# Mutating a nanobody against a Bacteroidota lipocalin-like protein

The target is a lipocalin-like domain-containing protein from Bacteroidota.

Target sequence: MKFNTLKITAVALLSTLVTSCAQRLTGTWTVQRYETVTPGQQGVSLQNIGTMKFKNYGTGEKDLDYTVLGLTRAEHAPFKWTWNDGKYVSITGDDSVFSKTWIIIENKRNHQKWKSTDGTNHIQILELRK

Starting nanobody, numbered sequentially rather than by an antibody scheme: QVQLVESGGGSVQAGGSLRLSCAASGSINSFAITAWFRQAPGKGREGVAVIFNGPLYRDAVKGRFTISQDNAKNTLYLQMNSLKPEDTAMYYCAAMSATQSNSRDISEDLLQYWGQGTQVTVSS

A model of the two together, with the target as the first chain:
């Protein structure tokens, strides 16, 4: 009796863990913050620039609008994504500052925080919210 | 304290090419943003190309101009191909260290360092 109760609990926990990995990312997310941080300084950020929709089977759509130094960008384009063992998210598709491999810092149902440590000596932080 | 010095400007016929260089007196990789601006006579200064974790271009120059940065040489470049008379302007390089923004707009008013400019003249 106690053993059967533990089996039911373990199955529910395991099912929750499996469904919460890649499935947490699917859906439409607001890009709350895109920030570039130079070590030892404050960051430069864009806030609330639009949405990224992550679809099943590794596809997605961007709908982003922002301005950098008078250069207005409207990124309304498809992308591809991969979920790499819960450690990384790779975004590919167009020639965009968002199209790269991201390290997952936070993976919550309504909040994602990712960073990039590519070879630019700058750290990028991407924050998504549902 | 950082100085930016442009070079490579000149006169060229329409359809020609020029490569602008901007030498930085310090480490160019320490800037969060580097950019090229231009100002035609009687007009306001406008952004042309920006490095912000990757290149961004004004629509009028996309596909014709290429911004790049050589961190070992502390130099920012603008390769300008298929030049048109409307590209005639004084070209400036600019840079900023990190600062915060609370919007979808990072303003040129935040730029801390500017070069003296190099003239580009494109004749028809």
């Amino acid at each position: 009796m106690k053993f059967n109760t533990l089996k039911i609990t373990a199955v529910a926990l395991l099912s929750t863990l499996v469904t919460s990995c890649a499935q947490r990312l699917t859906g439409t997310w607001t890009v709350q913050r895109y920030e570039t941080v130079t070590p030892g300084q404050q960051g430069v950020s864009l806030q609330n620039i639009g949405t990224m929709k992550f679809k099943n089977y590794g596809t997605g759509e961007k709908d982003l609008d922002y301005t950098v130094l008078g250069l207005t960008r409207a990124e309304h384009a498809p992308f591809k994504w991969t979920w790499n063992d819960g450690k990384y998210v790779s975004i590919t598709g167009d020639d965009s500052v968002f199209s790269k491999t991201w390290i997952i810092i936070e993976n919550k149902r309504n909040h994602q925080k990712w960073k990039s440590t590519d070879g630019t000596n700058h750290i990028q932080i991407l924050e998504l919210r549902k | 304290q950082v100085q930016l010095v442009e070079s490579g400007g000149g006169s060229v016929q329409a359809g020609g090419s020029l490569r602008l260089s901007c030498a930085a007196s310090g480490s160019i990789n320490s800037f969060a943003i580097t950019a090229w601006f231009r100002q035609a006579p009687g007009k306001g200064r406008e952004g042309v190309a920006v490095i912000f974790n990757g290149p961004l271009y004004r629509d009028a120059v996309k596909g014709r101009f290429t911004i790049s940065q050589d961190n070992a040489k502390n130099t920012l470049y603008l390769q300008m191909n298929s030049l048109k008379p409307e590209d005639t302007a004084m070209y400036y390089c600019a840079a900023m260290s990190a600062t915060q923004s609370n919007s979808r707009d990072i303003s040129e008013d935040l730029l801390q360092y500017w070069g003296q400019g190099t003239q580009v003249t494109v004749s028809s």

All structures and binding outcomes here are computed predictions, not measurements.

## Mutant 1

What do L56F and Y57F do in the binder's CDR2?

Result: The modelled interface improves, and this mutant becomes the baseline. Binder Leu56 lies against target Val68 and Arg73, whereas Phe56 keeps Arg73 and trades Val68 for Tyr66 and Val97. Position 57 only grazes target Leu71 with either ring. The broader Phe56 side chain is the likelier contributor, but neither mutation is tested alone.

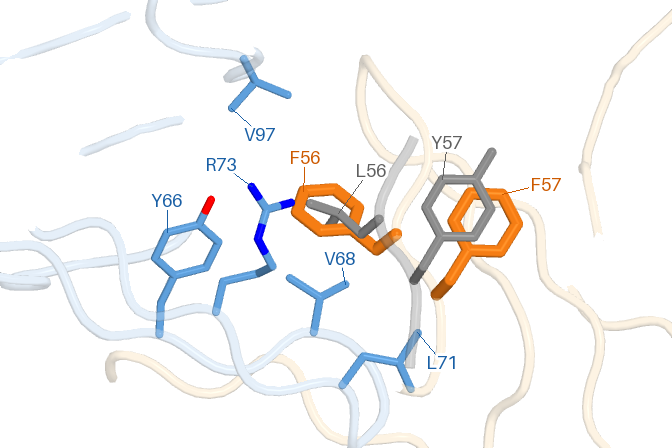
L56F and Y57F, with old side chains gray, new ones orange, and target residues including Tyr66, Arg73 and Val97 blue. Only one of the repeated predictions is pictured each time, with dashes for its possible hydrogen bonds; the text goes by what most predictions agree on, which may be fewer bonds.

## Mutant 2

How does N53F, also in CDR2, fare?

Result: It is a predicted loss, so the baseline stands. Binder Asn53 hydrogen-bonds to target Tyr34, Thr36 and Gln124. Phenylalanine touches all of them but cannot supply those bonds, and neighboring binder Phe52 loses contact with target Tyr34. A large ring probably crowds this partly polar patch.

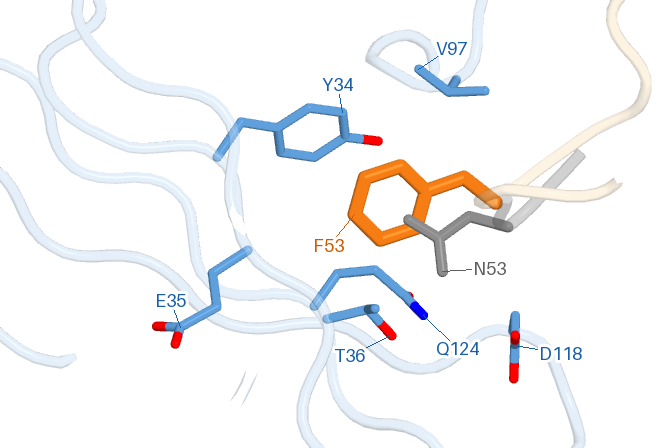
N53F beside target Tyr34, Thr36 and Gln124.

## Mutant 3

What follows from A32H in CDR1?

Result: The mutation is predicted to be advantageous and joins the baseline. Binder Ala32 reaches only target Val44. Histidine keeps that contact, adds target Thr36, Val37 and His122, and hydrogen-bonds to the backbone and side chain of Thr38. Its polar ring appears to fill space that alanine leaves empty.

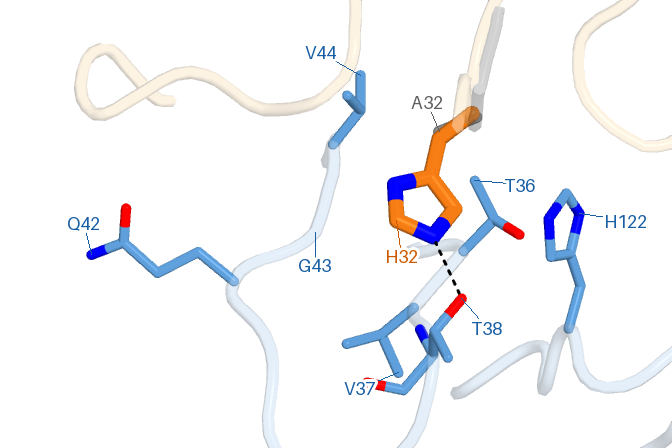
A32H among target Thr36, Val37, Thr38, Val44 and His122.

## Mutant 4

What happens with F31K, F52G and T99I, one in each CDR?

Result: The modelled interface deteriorates sharply, and none is kept. Glycine removes the binder ring that rests on target Tyr34, Thr36, Val44, Leu46 and Val68, offering just a backbone hydrogen bond to Thr36. Binder Ile99 loses threonine's backbone bond to target Gly43, while Lys31 gains contacts with target Thr38, Asn121 and His122. Uncovering the largely hydrophobic patch is a plausible cause, though it is not isolated.

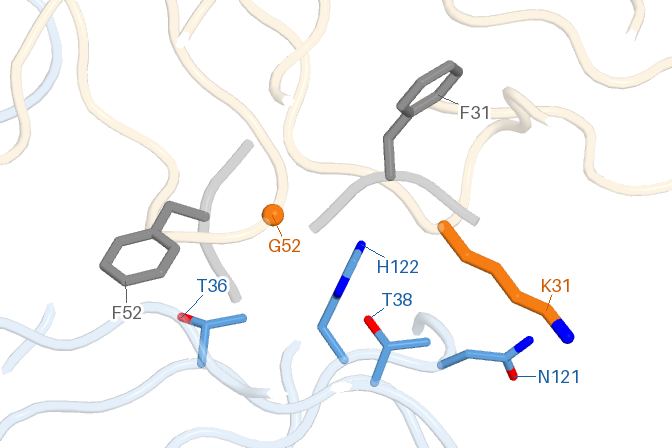
F52G and F31K near target Thr36, Thr38, Asn121 and His122, with the old binder overlaid on the new pose.

## Mutant 5

How does CDR3 respond to R104P?

Result: Proline is predicted to be tolerated, with no gain, and the baseline retains Arg104. The arginine's hydrogen bonds to the backbone of target Gln47, Asn48 and Asp65 disappear. Proline still pairs its backbone with target Thr67 and sits against Ile49 and Tyr66, so a positive charge seems dispensable here.

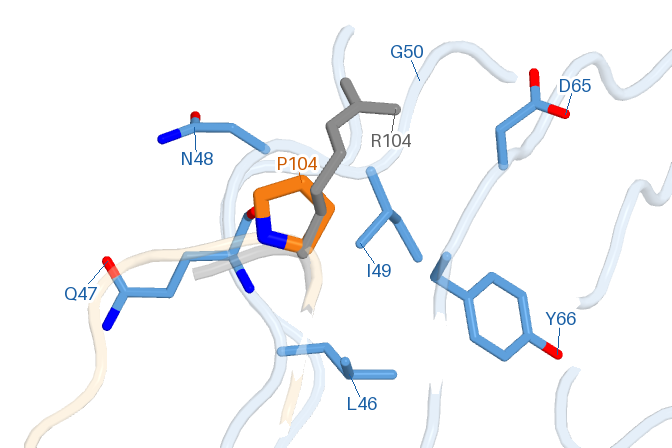
R104P with target Gln47, Asn48, Ile49, Asp65 and Tyr66.

## Mutant 6

What comes of N53Q in CDR2 with S103H and R104L in CDR3?

Result: A large predicted loss leaves the baseline unchanged. Binder Gln53 keeps the hydrogen bonds to target Tyr34 and Gln124 and adds one to Asp118. However, binder positions 103 and 104 give up their backbone pairing with target Gln47, and 104 also lets go of Thr67. This loosening of CDR3 may outweigh the added contacts.

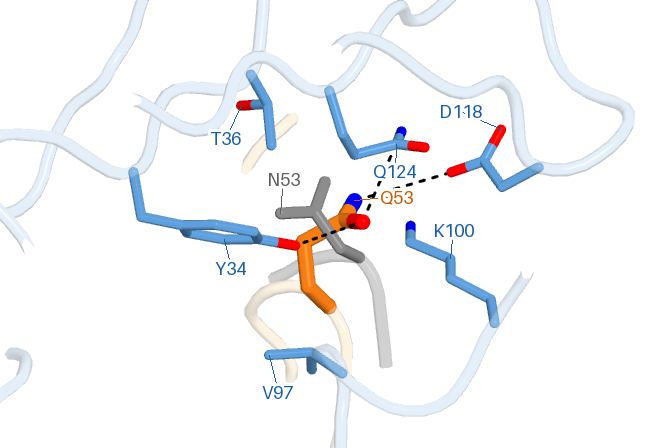
N53Q facing target Tyr34, Asp118 and Gln124.

## Mutant 7

What about N53G in CDR2 with N102P and L111V in CDR3?

Result: The combination brings a predicted gain and becomes the baseline. Binder Gly53 exchanges side-chain bonds to target Tyr34 and Gln124 for a backbone bond to Thr36. Binder Pro102 settles against target Gln47, while Val111 mostly withdraws from target Leu69. The binder's unchanged Thr99 gains hydrogen bonds to target Gln42 and Ser45. Glycine may allow a closer approach and proline may steady the loop, but their shares cannot be separated.

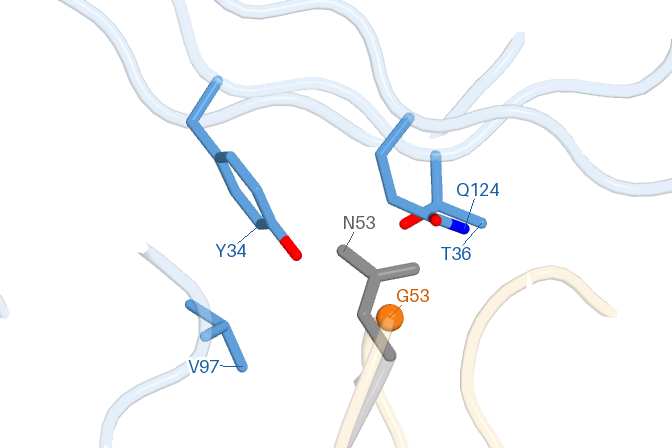
N53G near target Tyr34, Thr36 and Gln124.

## Mutant 8

Does D105S in CDR3 change the prediction?

Result: The modelled interface holds about level, and the baseline keeps Asp105. Aspartate leans on target Thr67, whereas serine only brushes Thr67 and Leu46. Neither that contact nor the negative charge appears essential.

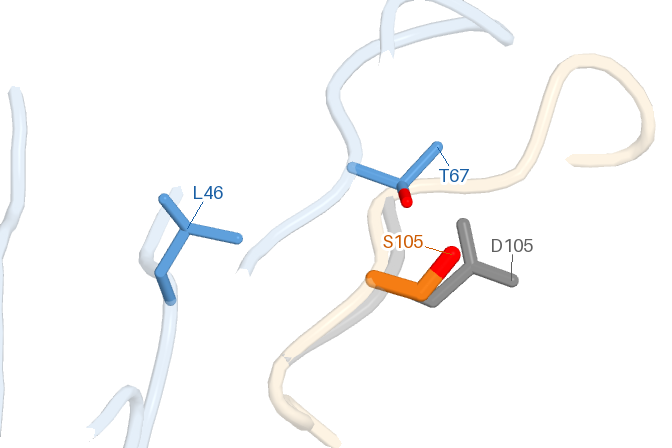
D105S beside target Leu46 and Thr67.

## Mutant 9

What is the effect of V50F in CDR2?

Result: It is predicted to be damaging and is dropped. Binder Val50 already meets target Leu69 and Leu71, and phenylalanine adds Val68. The contacts do not explain the loss, although the ring may be too bulky for this spot.

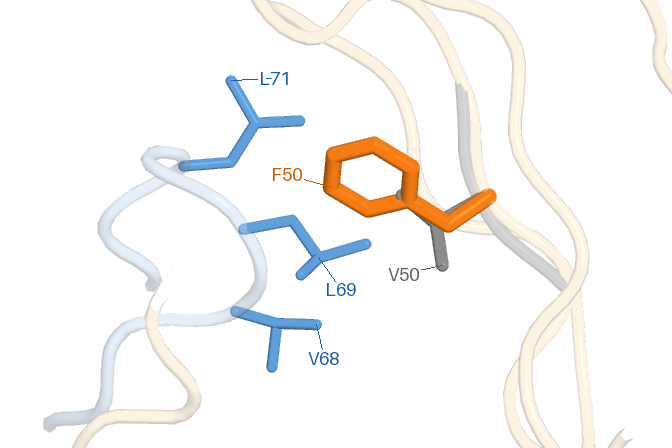
V50F against target Val68, Leu69 and Leu71.

## Mutant 10

How do H32N in CDR1 and T99L and R104G in CDR3 fare together?

Result: The predicted loss is large, and the baseline stays. Binder Asn32 preserves the bonds to target Thr38 but no longer reaches Gly43 or His122. Binder Leu99 still touches target Val44 but lacks threonine's bonds to Gln42, Gly43 and Ser45. Binder Gly104 nearly leaves the target, losing even the Thr67 pairing that proline retains. Any of these could contribute.

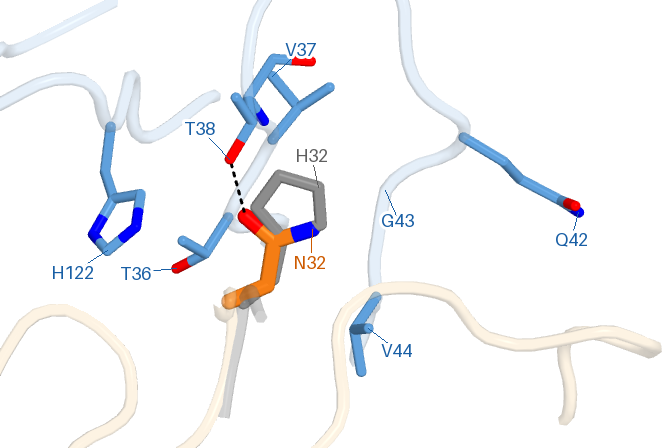
H32N among target Thr38, Gly43, Val44 and His122.

## Mutant 11

What do S97K and S107G do in CDR3?

Result: There is no clear predicted change, and neither is adopted. Before and after, binder position 97 only skims target Gln42, Gly43 and Val44, as position 107 does target Leu69. Such marginal contact probably leaves room for variation.

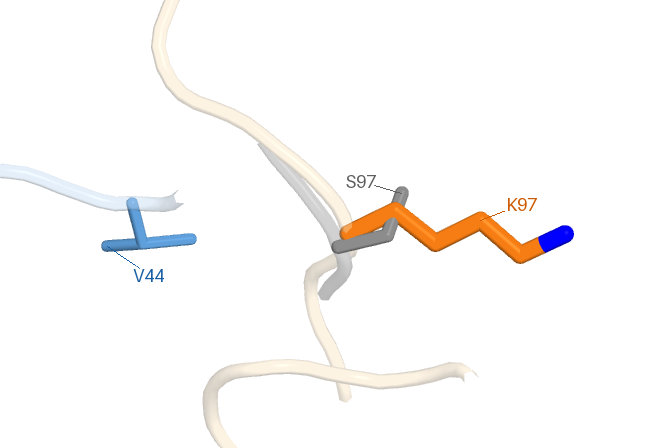
S97K near target Val44.

## Mutant 12

What happens when G54D and F56I in CDR2 accompany R104L in CDR3?

Result: The modelled interface deteriorates, so the set is discarded. Binder Asp54 gains a salt bridge to target Lys100, and Ile56 trades target Tyr66 for Val68 and Leu71. Binder Leu104 retains only the backbone pairing with target Thr67. Both mutants containing R104L lose contact with target Ile49, which may matter, but both carry other mutations.

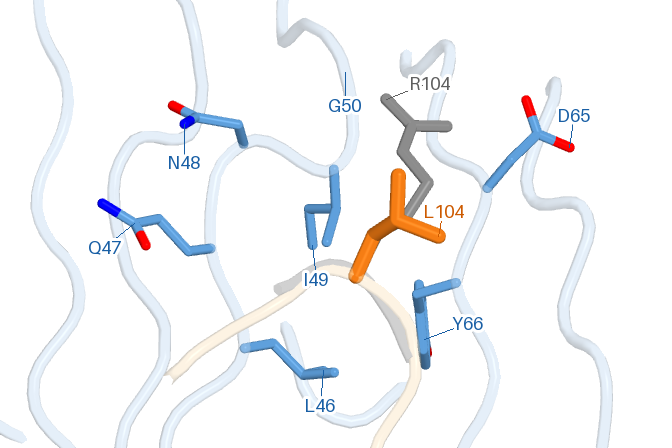
R104L with target Gln47, Ile49, Asp65 and Tyr66.

## Mutant 13

Does I33V in CDR1 make a difference?

Result: Valine is predicted to be tolerated, though the baseline keeps Ile33. Both branched side chains reach target Val44, suggesting that isoleucine's extra carbon adds little.

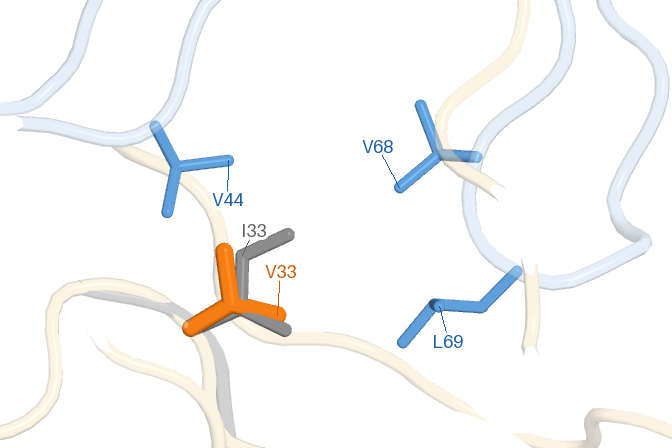
I33V with target Val44, Val68 and Leu69.

## Mutant 14

What follows from G53L in CDR2 with T99Y and R104K in CDR3?

Result: They give a predicted loss and are not kept. Binder Leu53 replaces glycine's backbone bond to target Thr36 with side-chain contact, and binder Phe52 again parts from target Tyr34, as with N53F. Binder Tyr99 loses target Gln42 and Val44. Binder Lys104 keeps its backbone pairing but lacks the bonds to target Asn48 and Asp65. Since proline also does without those, suspicion falls more on positions 53 and 99.

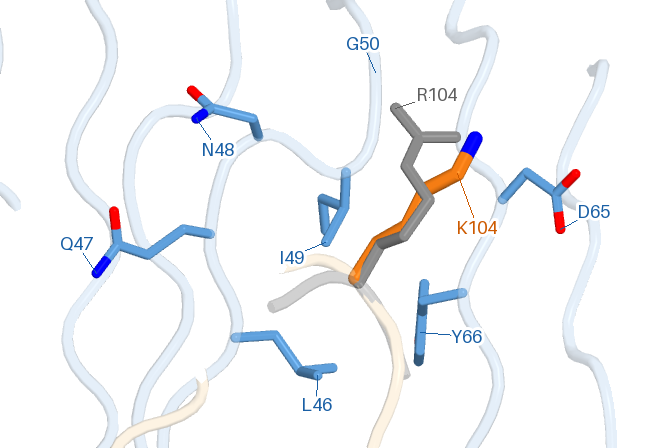
R104K beside target Asn48, Ile49, Asp65 and Tyr66.

## Mutant 15

How about N29D in CDR1 with G53A in CDR2?

Result: The pair is predicted to be roughly neutral, and the baseline is unchanged. Binder Asp29 keeps asparagine's hydrogen bonds to target His122, with less close contact. Binder Ala53 loses the bond to target Thr36 but touches Tyr34, Val97 and Gln124. A methyl group seems small enough to fit.

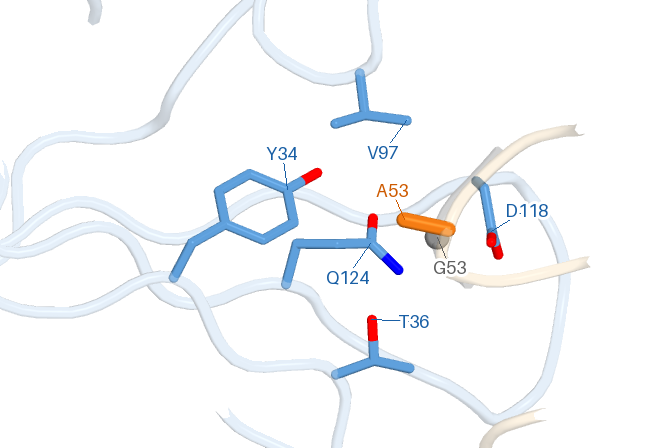
G53A near target Tyr34, Thr36, Val97 and Gln124.

## Mutant 16

What do F31H in CDR1 and I106Y in CDR3 bring?

Result: Together they are predicted to be damaging and are set aside. Binder Tyr106 adds hydrogen bonds to the backbone of target Ser45 and Gly70 but loses isoleucine's hydrophobic contact with Val68. Binder position 31 shifts from grazing target His122 to meeting Gln41, and binder Asn29 loses its hold on His122. The new bonds apparently fail to compensate.

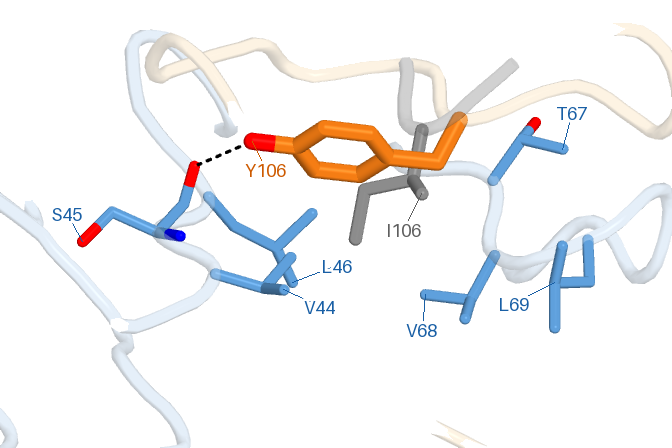
I106Y among target Val44, Ser45, Leu46 and Val68.

## Mutant 17

What is the effect of G54F in CDR2 with A98H in CDR3?

Result: The modelled interface fares about the same, so neither is carried forward. Binder Phe54 reaches target Asp95, Ser96 and Val97, where glycine hardly makes contact. Binder His98 keeps alanine's contact with target Gln42 and adds Gly43. These sites seem to accept bulk without rewarding it.

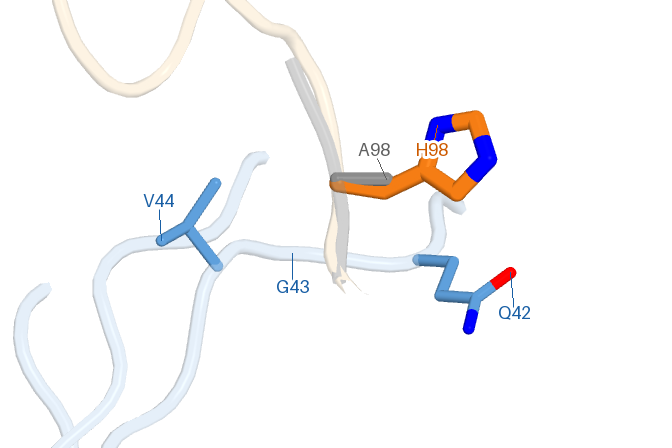
A98H beside target Gln42, Gly43 and Val44.

## Mutant 18

How does CDR3 respond to T99E and I106P?

Result: The outcome is a predicted loss, and the baseline stands. Binder Glu99 keeps the backbone bond to target Gln42 but loses Gly43, Val44 and Ser45. Binder Pro106 loses contact with target Val68 and the pairing with Thr67, the latter probably because proline has no backbone NH to donate. Either mutation could be responsible.

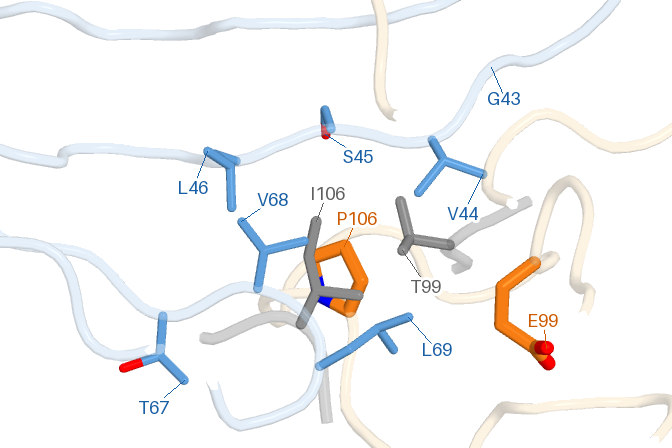
I106P and T99E with target Gly43, Val44, Ser45, Thr67 and Val68.

## What does this target want from a binder?

The best design is mutant 7, which carries A32H, N53G, L56F, Y57F, N102P and L111V. It shows a large predicted gain over the start, and its interface is modelled with confidence.

Final sequence: QVQLVESGGGSVQAGGSLRLSCAASGSINSFHITAWFRQAPGKGREGVAVIFGGPFFRDAVKGRFTISQDNAKNTLYLQMNSLKPEDTAMYYCAAMSATQSPSRDISEDLVQYWGQGTQVTVSS

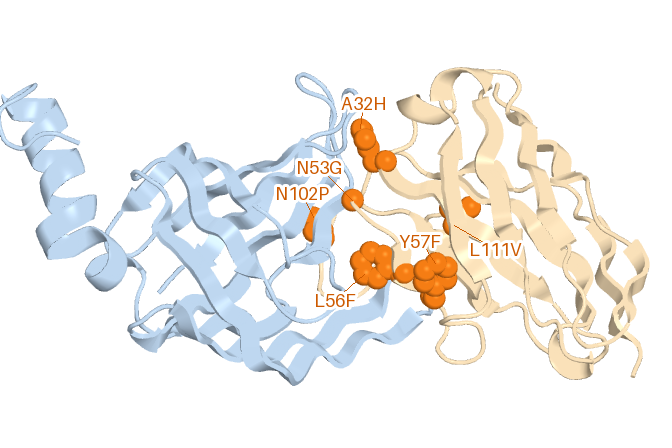
The final complex, with the target pale blue, the binder pale orange and side chains that differ from the start as orange spheres.

The predictions favor a CDR3 that pairs its backbone with the target's: binder Thr99 with target Gly43, positions 103 and 104 with Gln47, and 104 and 106 with Thr67. Arginine or proline serves at 104. Threonine at 99 and isoleucine at 106 look worth keeping, although their replacements lose ground only in combinations and are never tested alone.

They also favor hydrophobic cover for the target's strands. Binder Phe52 spans target Tyr34, Val44, Leu46 and Val68, binder Phe56 meets target Tyr66, Arg73 and Val97, and a compact valine at 50 suits target Leu69 and Leu71. In CDR1, histidine at 32 offers both bulk and hydrogen bonds beside target Thr38, and is the only predicted gain traced to a single mutation. Binder position 53 appears best kept small, as glycine or alanine.

The predictions argue against large rings at binder positions 50 and 53, and against combinations that remove Phe52 or peel CDR3 away from the target. Extra contacts elsewhere, even a salt bridge, do not guarantee a predicted gain.